Single-residue changes in a minibinder against a Flavobacteriales cysteine dioxygenase

Target sequence: MTPITTIEQLVECFEEAAPSEQVHILKRAQIPLSEFEAYASWESANYTRNCIARRDQFEFILLCWEKGVKTGIHDHAGQNCWVCQLQGTLSEVRFEDINGSLKPCYEGSLEPGSMSYMDDSMGYHLLENASEERAMTLHVYVNPIDSCQVYNEETASFETSEMEYHTQPIQNAKAS

Starting minibinder, 64 residues: RTTTIFMPEKLKPGMTREDVLAGALAALRQHLENIGEDPSLDRITLASYELNDERIYRFRFLVR

Structure prediction before any mutation:
Amino acid sequence: MTPITTIEQLVECFEEAAPSEQVHILKRAQIPLSEFEAYASWESANYTRNCIARRDQFEFILLCWEKGVKTGIHDHAGQNCWVCQLQGTLSEVRFEDINGSLKPCYEGSLEPGSMSYMDDSMGYHLLENASEERAMTLHVYVNPIDSCQVYNEETASFETSEMEYHTQPIQNAKAS
Amino acid sequence: RTTTIFMPEKLKPGMTREDVLAGALAALRQHLENIGEDPSLDRITLASYELNDERIYRFRFLVR
């Protein structure tokens, strides 16, 4: 099997893979952190979404997390999602909607080299960098996500949130 | 690494704790498959469990 040691190789292999092989492509990749650092950006008290690749059938996004930052509880707009931990740690909690109340159904952690998977049949989730160090994750969506449902705790309801990149390749910016 | 699965005690009438644990284990094994990992039982240890006041089990698994 051809080694996957660059982001370009990963994107090419993922694009050519049958759906059932996609997770194995991600697992096989051994890409130096320095390849991902070239896409990184940081925002105080927040996380950033840095587009690595966007195609009609998938997108690869690097998320960079300052300490103590978390997402809202959200879905994935009907798309399959893998989260690959690259640096630092995140915690994950998944939720199910039971009679209008969100209840935890899964808790786990992501350490460098591990991954998690979500699709909407599995409910919602929240990711958090509860550590004192920065974290980085690779998010792979099988079809790009331009909006998703995010829970608003003040109104106890889901709202549509538009998904925008903090950074992206110049060719993507010209297209939008 | 540690993974916790939450399962209601009585999804259906007559369920035993062993039935509920089997369901939680199945959910964990599906998670492992979804991330391309070996779902073999020999990688999984039940570290602890508790039943809360809402009658929901919290099963903590250690995955090697």

The site on the cysteine dioxygenase lay mainly on β-strands. The binder's first strand paired with target C105 and E107 through backbone hydrogen bonds and packed against Y106. Its helix met target W82, R94, Y106 and M115–Y117, while binder E54 and R58 formed salt bridges with target K103 and E107, respectively.

All structures and binding effects were model predictions, so experiments might show otherwise. Each mutant was compared with the parent sequence, meaning the best design at that point.

1. T4E was predicted to render the binder far less potent at binding than the parent sequence. Binder T4, in the first strand, had shared a backbone hydrogen bond with target E107, and the mutant could not be placed reliably. Repulsion between the two glutamates may have disturbed the pairing. T4 was retained.

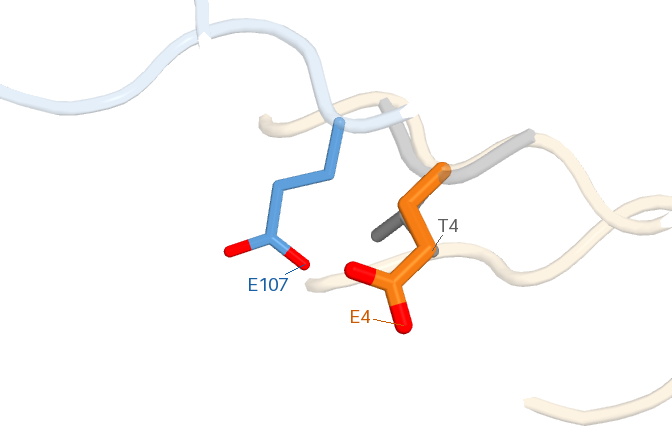
T4E overlaid on the parent's pose near target E107, with the old side chain gray, the new one orange and the target blue. In every panel, a dashed line is a polar contact in that particular model; the text goes by what most predictions agree on, which may be fewer bonds.

2. For H31V, predicted affinity worsened sharply, and the change was dropped. From the binder's helix, H31 had hydrogen-bonded to target R94 and Y106 and rested against Y106. No dependable pose emerged with valine, plausibly because its short, nonpolar side chain cannot make those bonds.

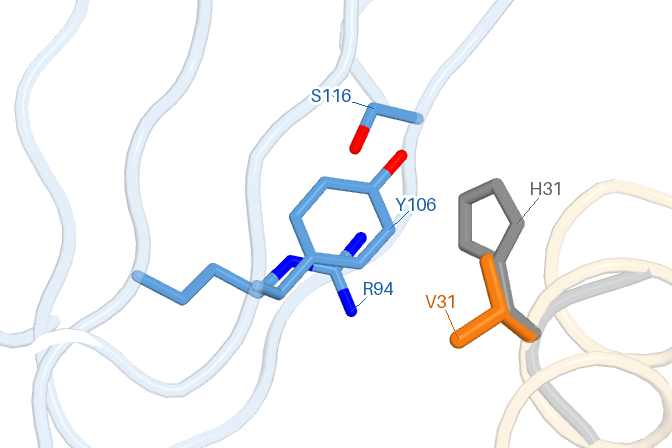
H31V overlaid on the parent's pose, with target R94, Y106 and S116.

3. Against the parent sequence, the I35Y mutant was modelled to bind far more weakly. Binder I35, also in the helix, had nestled against target M115, S116 and Y117. The mutant's placement was uncertain, suggesting that tyrosine was too bulky or too polar for this patch. I35 stayed.

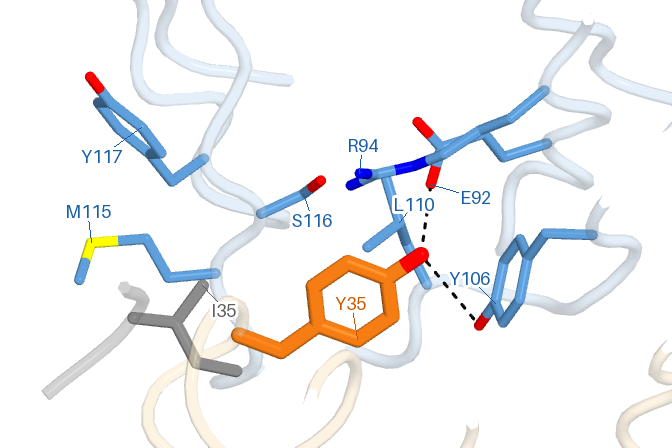
I35Y with nearby target residues, including M115, S116 and Y117.

4. The R58N mutant's predicted engagement with the target faded greatly, and it was set aside. R58, in the binder's third strand, had formed a salt bridge with target E107. Asparagine is shorter and uncharged, which may explain why no clear binding mode was found.

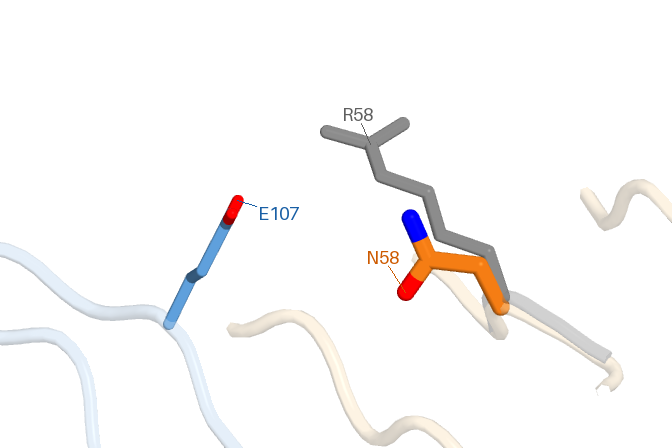
R58N overlaid on the parent's pose, with target E107.

5. With F6K installed, the binder was expected to be far inferior. F6, in its first strand, had lain across target P104–E107 and paired with the backbone of C105. The mutant had no well-defined pose, probably because a flexible, charged lysine replaced the flat ring poorly. F6 was kept.

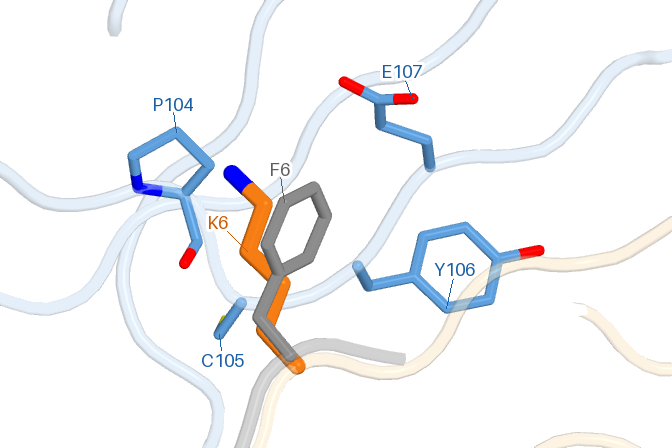
F6K overlaid on the parent's pose, with target P104–E107.

6. Computed binding with T2I worsened greatly, so the parent sequence stood. Binder T2, a loop residue, had only grazed target E107, G108 and S109, yet the mutant could not be positioned with confidence. Such marginal contacts did not explain the loss.

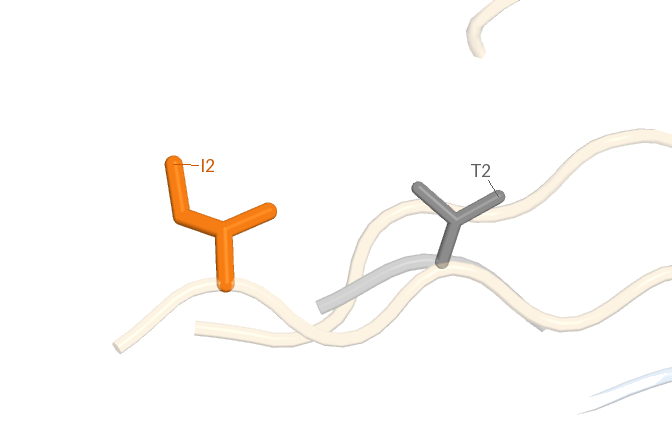
T2I overlaid on the parent's pose, with no target residue close enough to draw.

7. H31D was predicted to make the binder far more potent at binding. This helix position exchanged its hydrogen bonds to target R94 and Y106, and its packing against Y106, for a salt bridge with R94. Given the valine result, the site appeared to favor a polar partner for the arginine, particularly a negatively charged one. H31D entered the parent sequence.

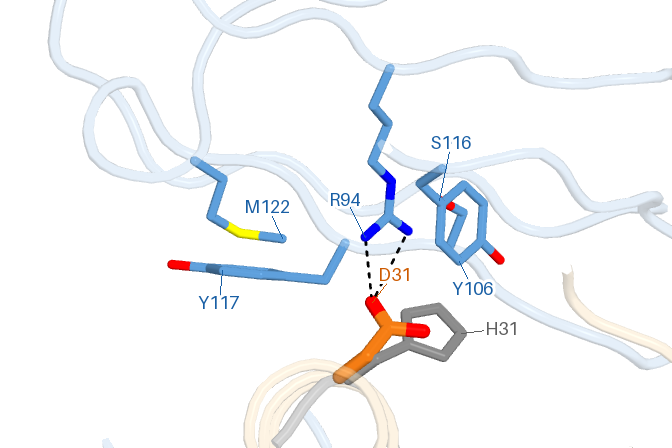
H31D with nearby target residues, including R94 and Y106.

8. For R55G, modelled affinity fell steeply, and the change was discarded. R55, in the binder's third strand, had made no persistent target contact, so the contacts did not account for the mutant's uncertain pose. Glycine favors β-structure poorly and may have loosened the binder's own sheet.

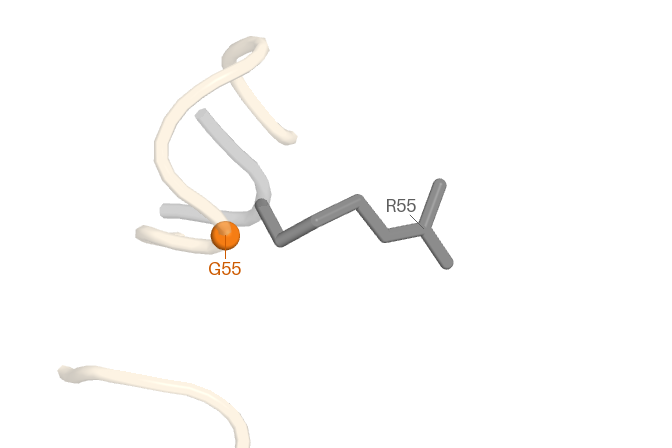
R55G overlaid on the parent's pose, with no target residue close enough to draw.

9. The T3Q mutant and the parent sequence were predicted to bind about equally. Binder T3, in the first strand, had packed against target Y106, and glutamine kept that contact while adding a hydrogen bond to it. The cost of ordering a longer side chain may have offset the new bond. T3 remained.

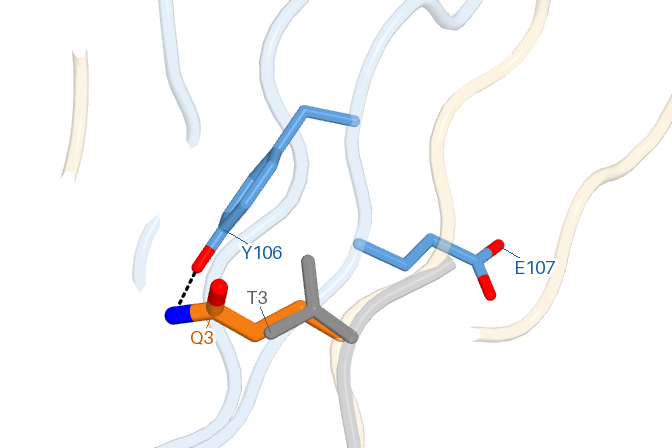
T3Q with target Y106 and E107.

10. The N34H mutant's computed engagement remained roughly steady. At this position in the binder's helix, both residues made a backbone hydrogen bond to target W82 and leaned on Y117. Histidine seemed to be a comparable polar substitute, and it was not adopted.

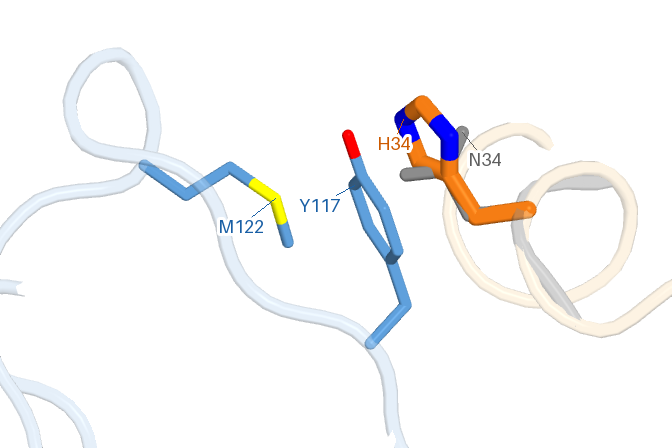
N34H with target Y117 and M122.

11. With P8W installed, the binder was expected to be superior to the parent sequence. P8, in its first strand, had lacked any lasting target contact. W8 lay across target P104–E107 and paired with the backbone of C105, taking the role that binder F6 had held. F6 left target P104 and took over the backbone bond to E107 from binder T4. Binder T3 lost its packing against target Y106, and binder E37, in a loop, gained a salt bridge with target K27.

The strand pairing had thus shifted by two residues. Tryptophan offers a broad ring and the backbone NH that proline lacks, either of which may have favored the new register. P8W was carried forward alongside H31D.

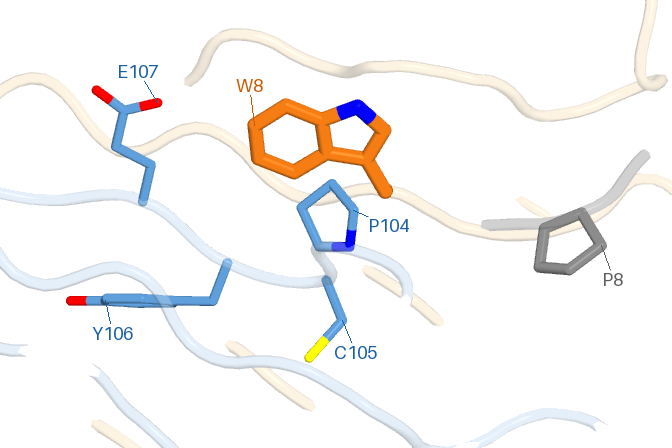
P8W with target P104–E107, the old binder overlaid on the new pose.

12. Predicted binding with W8D worsened severely. Binder W8 had covered target P104–E107 and bonded to the C105 backbone, whereas aspartate gave no trustworthy pose. Since aspartate also has a backbone NH, that group alone was apparently insufficient. Loss of the ring or added negative charge near E107 could have been responsible. W8 was retained.

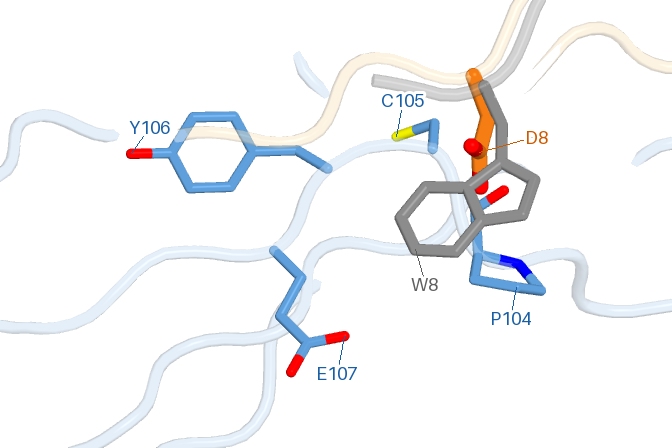
W8D overlaid on the parent's pose, with target P104–E107.

13. N34F was modelled to leave the binder far less potent at binding, and it was rejected. The helix residue kept its backbone hydrogen bond to target W82 and its packing against Y117, and now also reached M122. These contacts did not explain the decline, although a large nonpolar ring may have fitted less well than asparagine or histidine.

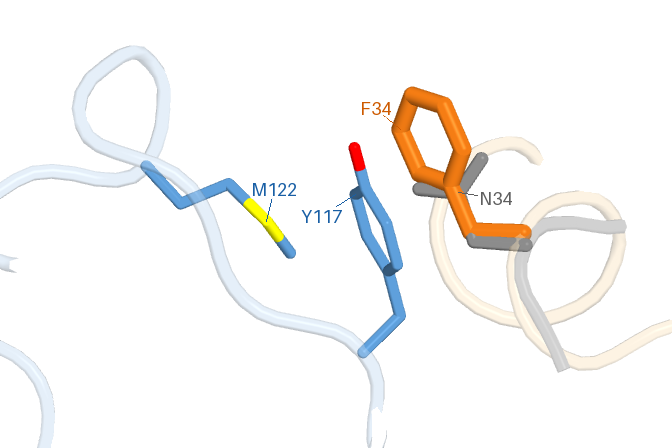
N34F with target Y117 and M122.

14. For N34H, now in the parent sequence containing W8, predicted affinity was approximately maintained. The backbone hydrogen bond to target W82 and the contact with Y117 again persisted, suggesting that the binder's helix tolerated histidine in either strand register. N34 stayed.

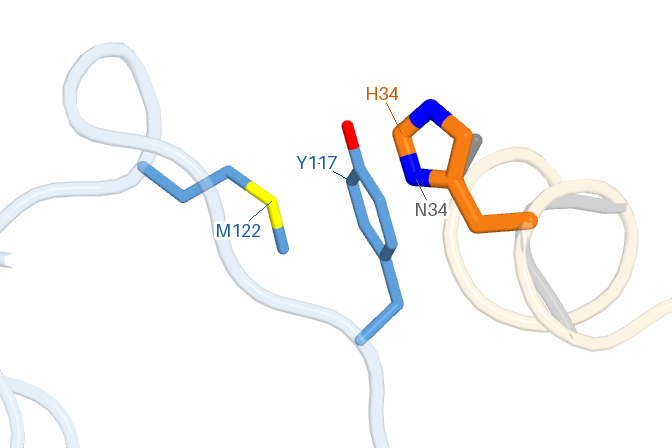
N34H in the W8 background, with target Y117 and M122.

15. The I35Y mutant, remade from the current parent sequence, was computed to bind far more weakly. Binder I35 had still rested on target M115–Y117, and tyrosine again left the pose unresolved. The intervening changes had apparently not made this patch any more accommodating, and I35 was kept.

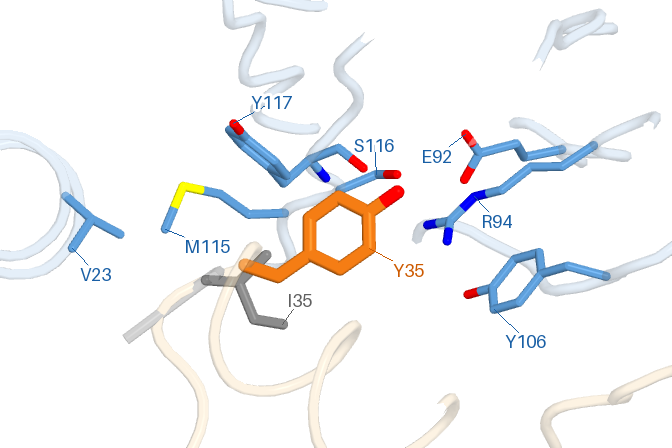
I35Y overlaid on the parent's pose, with target residues including V23 and M115–Y117.

16. The I35E mutant's predicted engagement faded sharply, leaving the parent sequence unchanged. The packing of binder I35 against target M115–Y117 gave way to an ill-defined complex. Burying a carboxylate was probably costly, which together with the tyrosine results suggested a preference for a compact hydrophobic side chain.

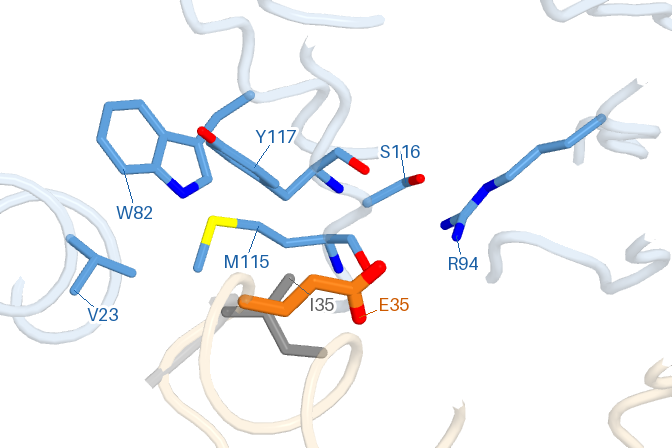
I35E overlaid on the parent's pose, with target residues including W82 and M115–Y117.

17. With D31E installed, the binder was expected to be inferior. Both acids formed a salt bridge from the binder's helix to target R94, so the contacts did not distinguish them. Glutamate's extra methylene may have imposed a poorer geometry or a greater ordering cost. D31 was retained.

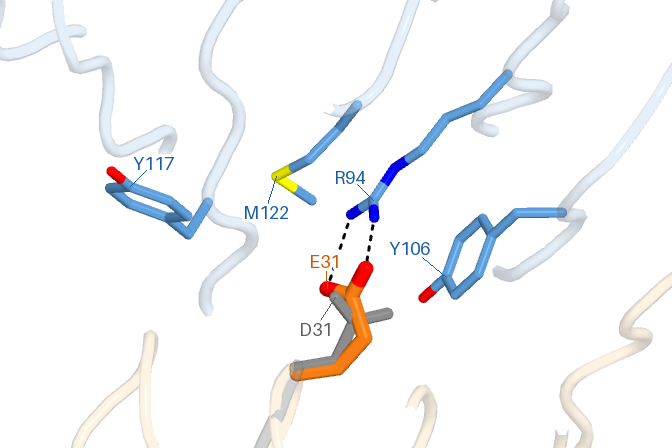
D31E with target R94, Y106, Y117 and M122.

The best design carried H31D and P8W. Its interface was modelled with confidence, and it was predicted to bind far better than the starting minibinder.

Final sequence: RTTTIFMWEKLKPGMTREDVLAGALAALRQDLENIGEDPSLDRITLASYELNDERIYRFRFLVR

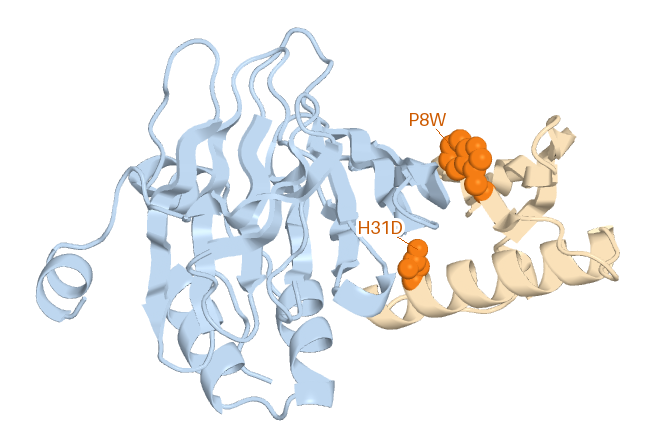
The final complex, with the target pale blue, the binder pale orange and the changed side chains, W8 and D31, as orange spheres.

Overall, the predictions favored a binder strand paired with the backbone of target C105 and E107, with an aromatic side chain lying across P104–E107. Binder W8 and F6 supplied the pairing, W8 supplied the ring, and I5 and M7 packed against target Y106. On the binder's helix, the preferred residues were a short acid at position 31 facing target R94, asparagine or histidine at 34 beside target Y117, and a compact, hydrophobic isoleucine at 35 against target M115–Y117. The binder's loop glutamates E37 and E54 paired with target K27 and K103, though neither was varied.

The predictions disfavored charged replacements for the strand's aromatic anchor, valine or the longer acid at binder position 31, phenylalanine at 34, and tyrosine or glutamate at 35. In the original strand register, they also disfavored placing an acid beside target E107 or removing its arginine partner, as well as T2I and R55G at binder positions with little or no target contact. Added contacts alone did not ensure better predicted binding.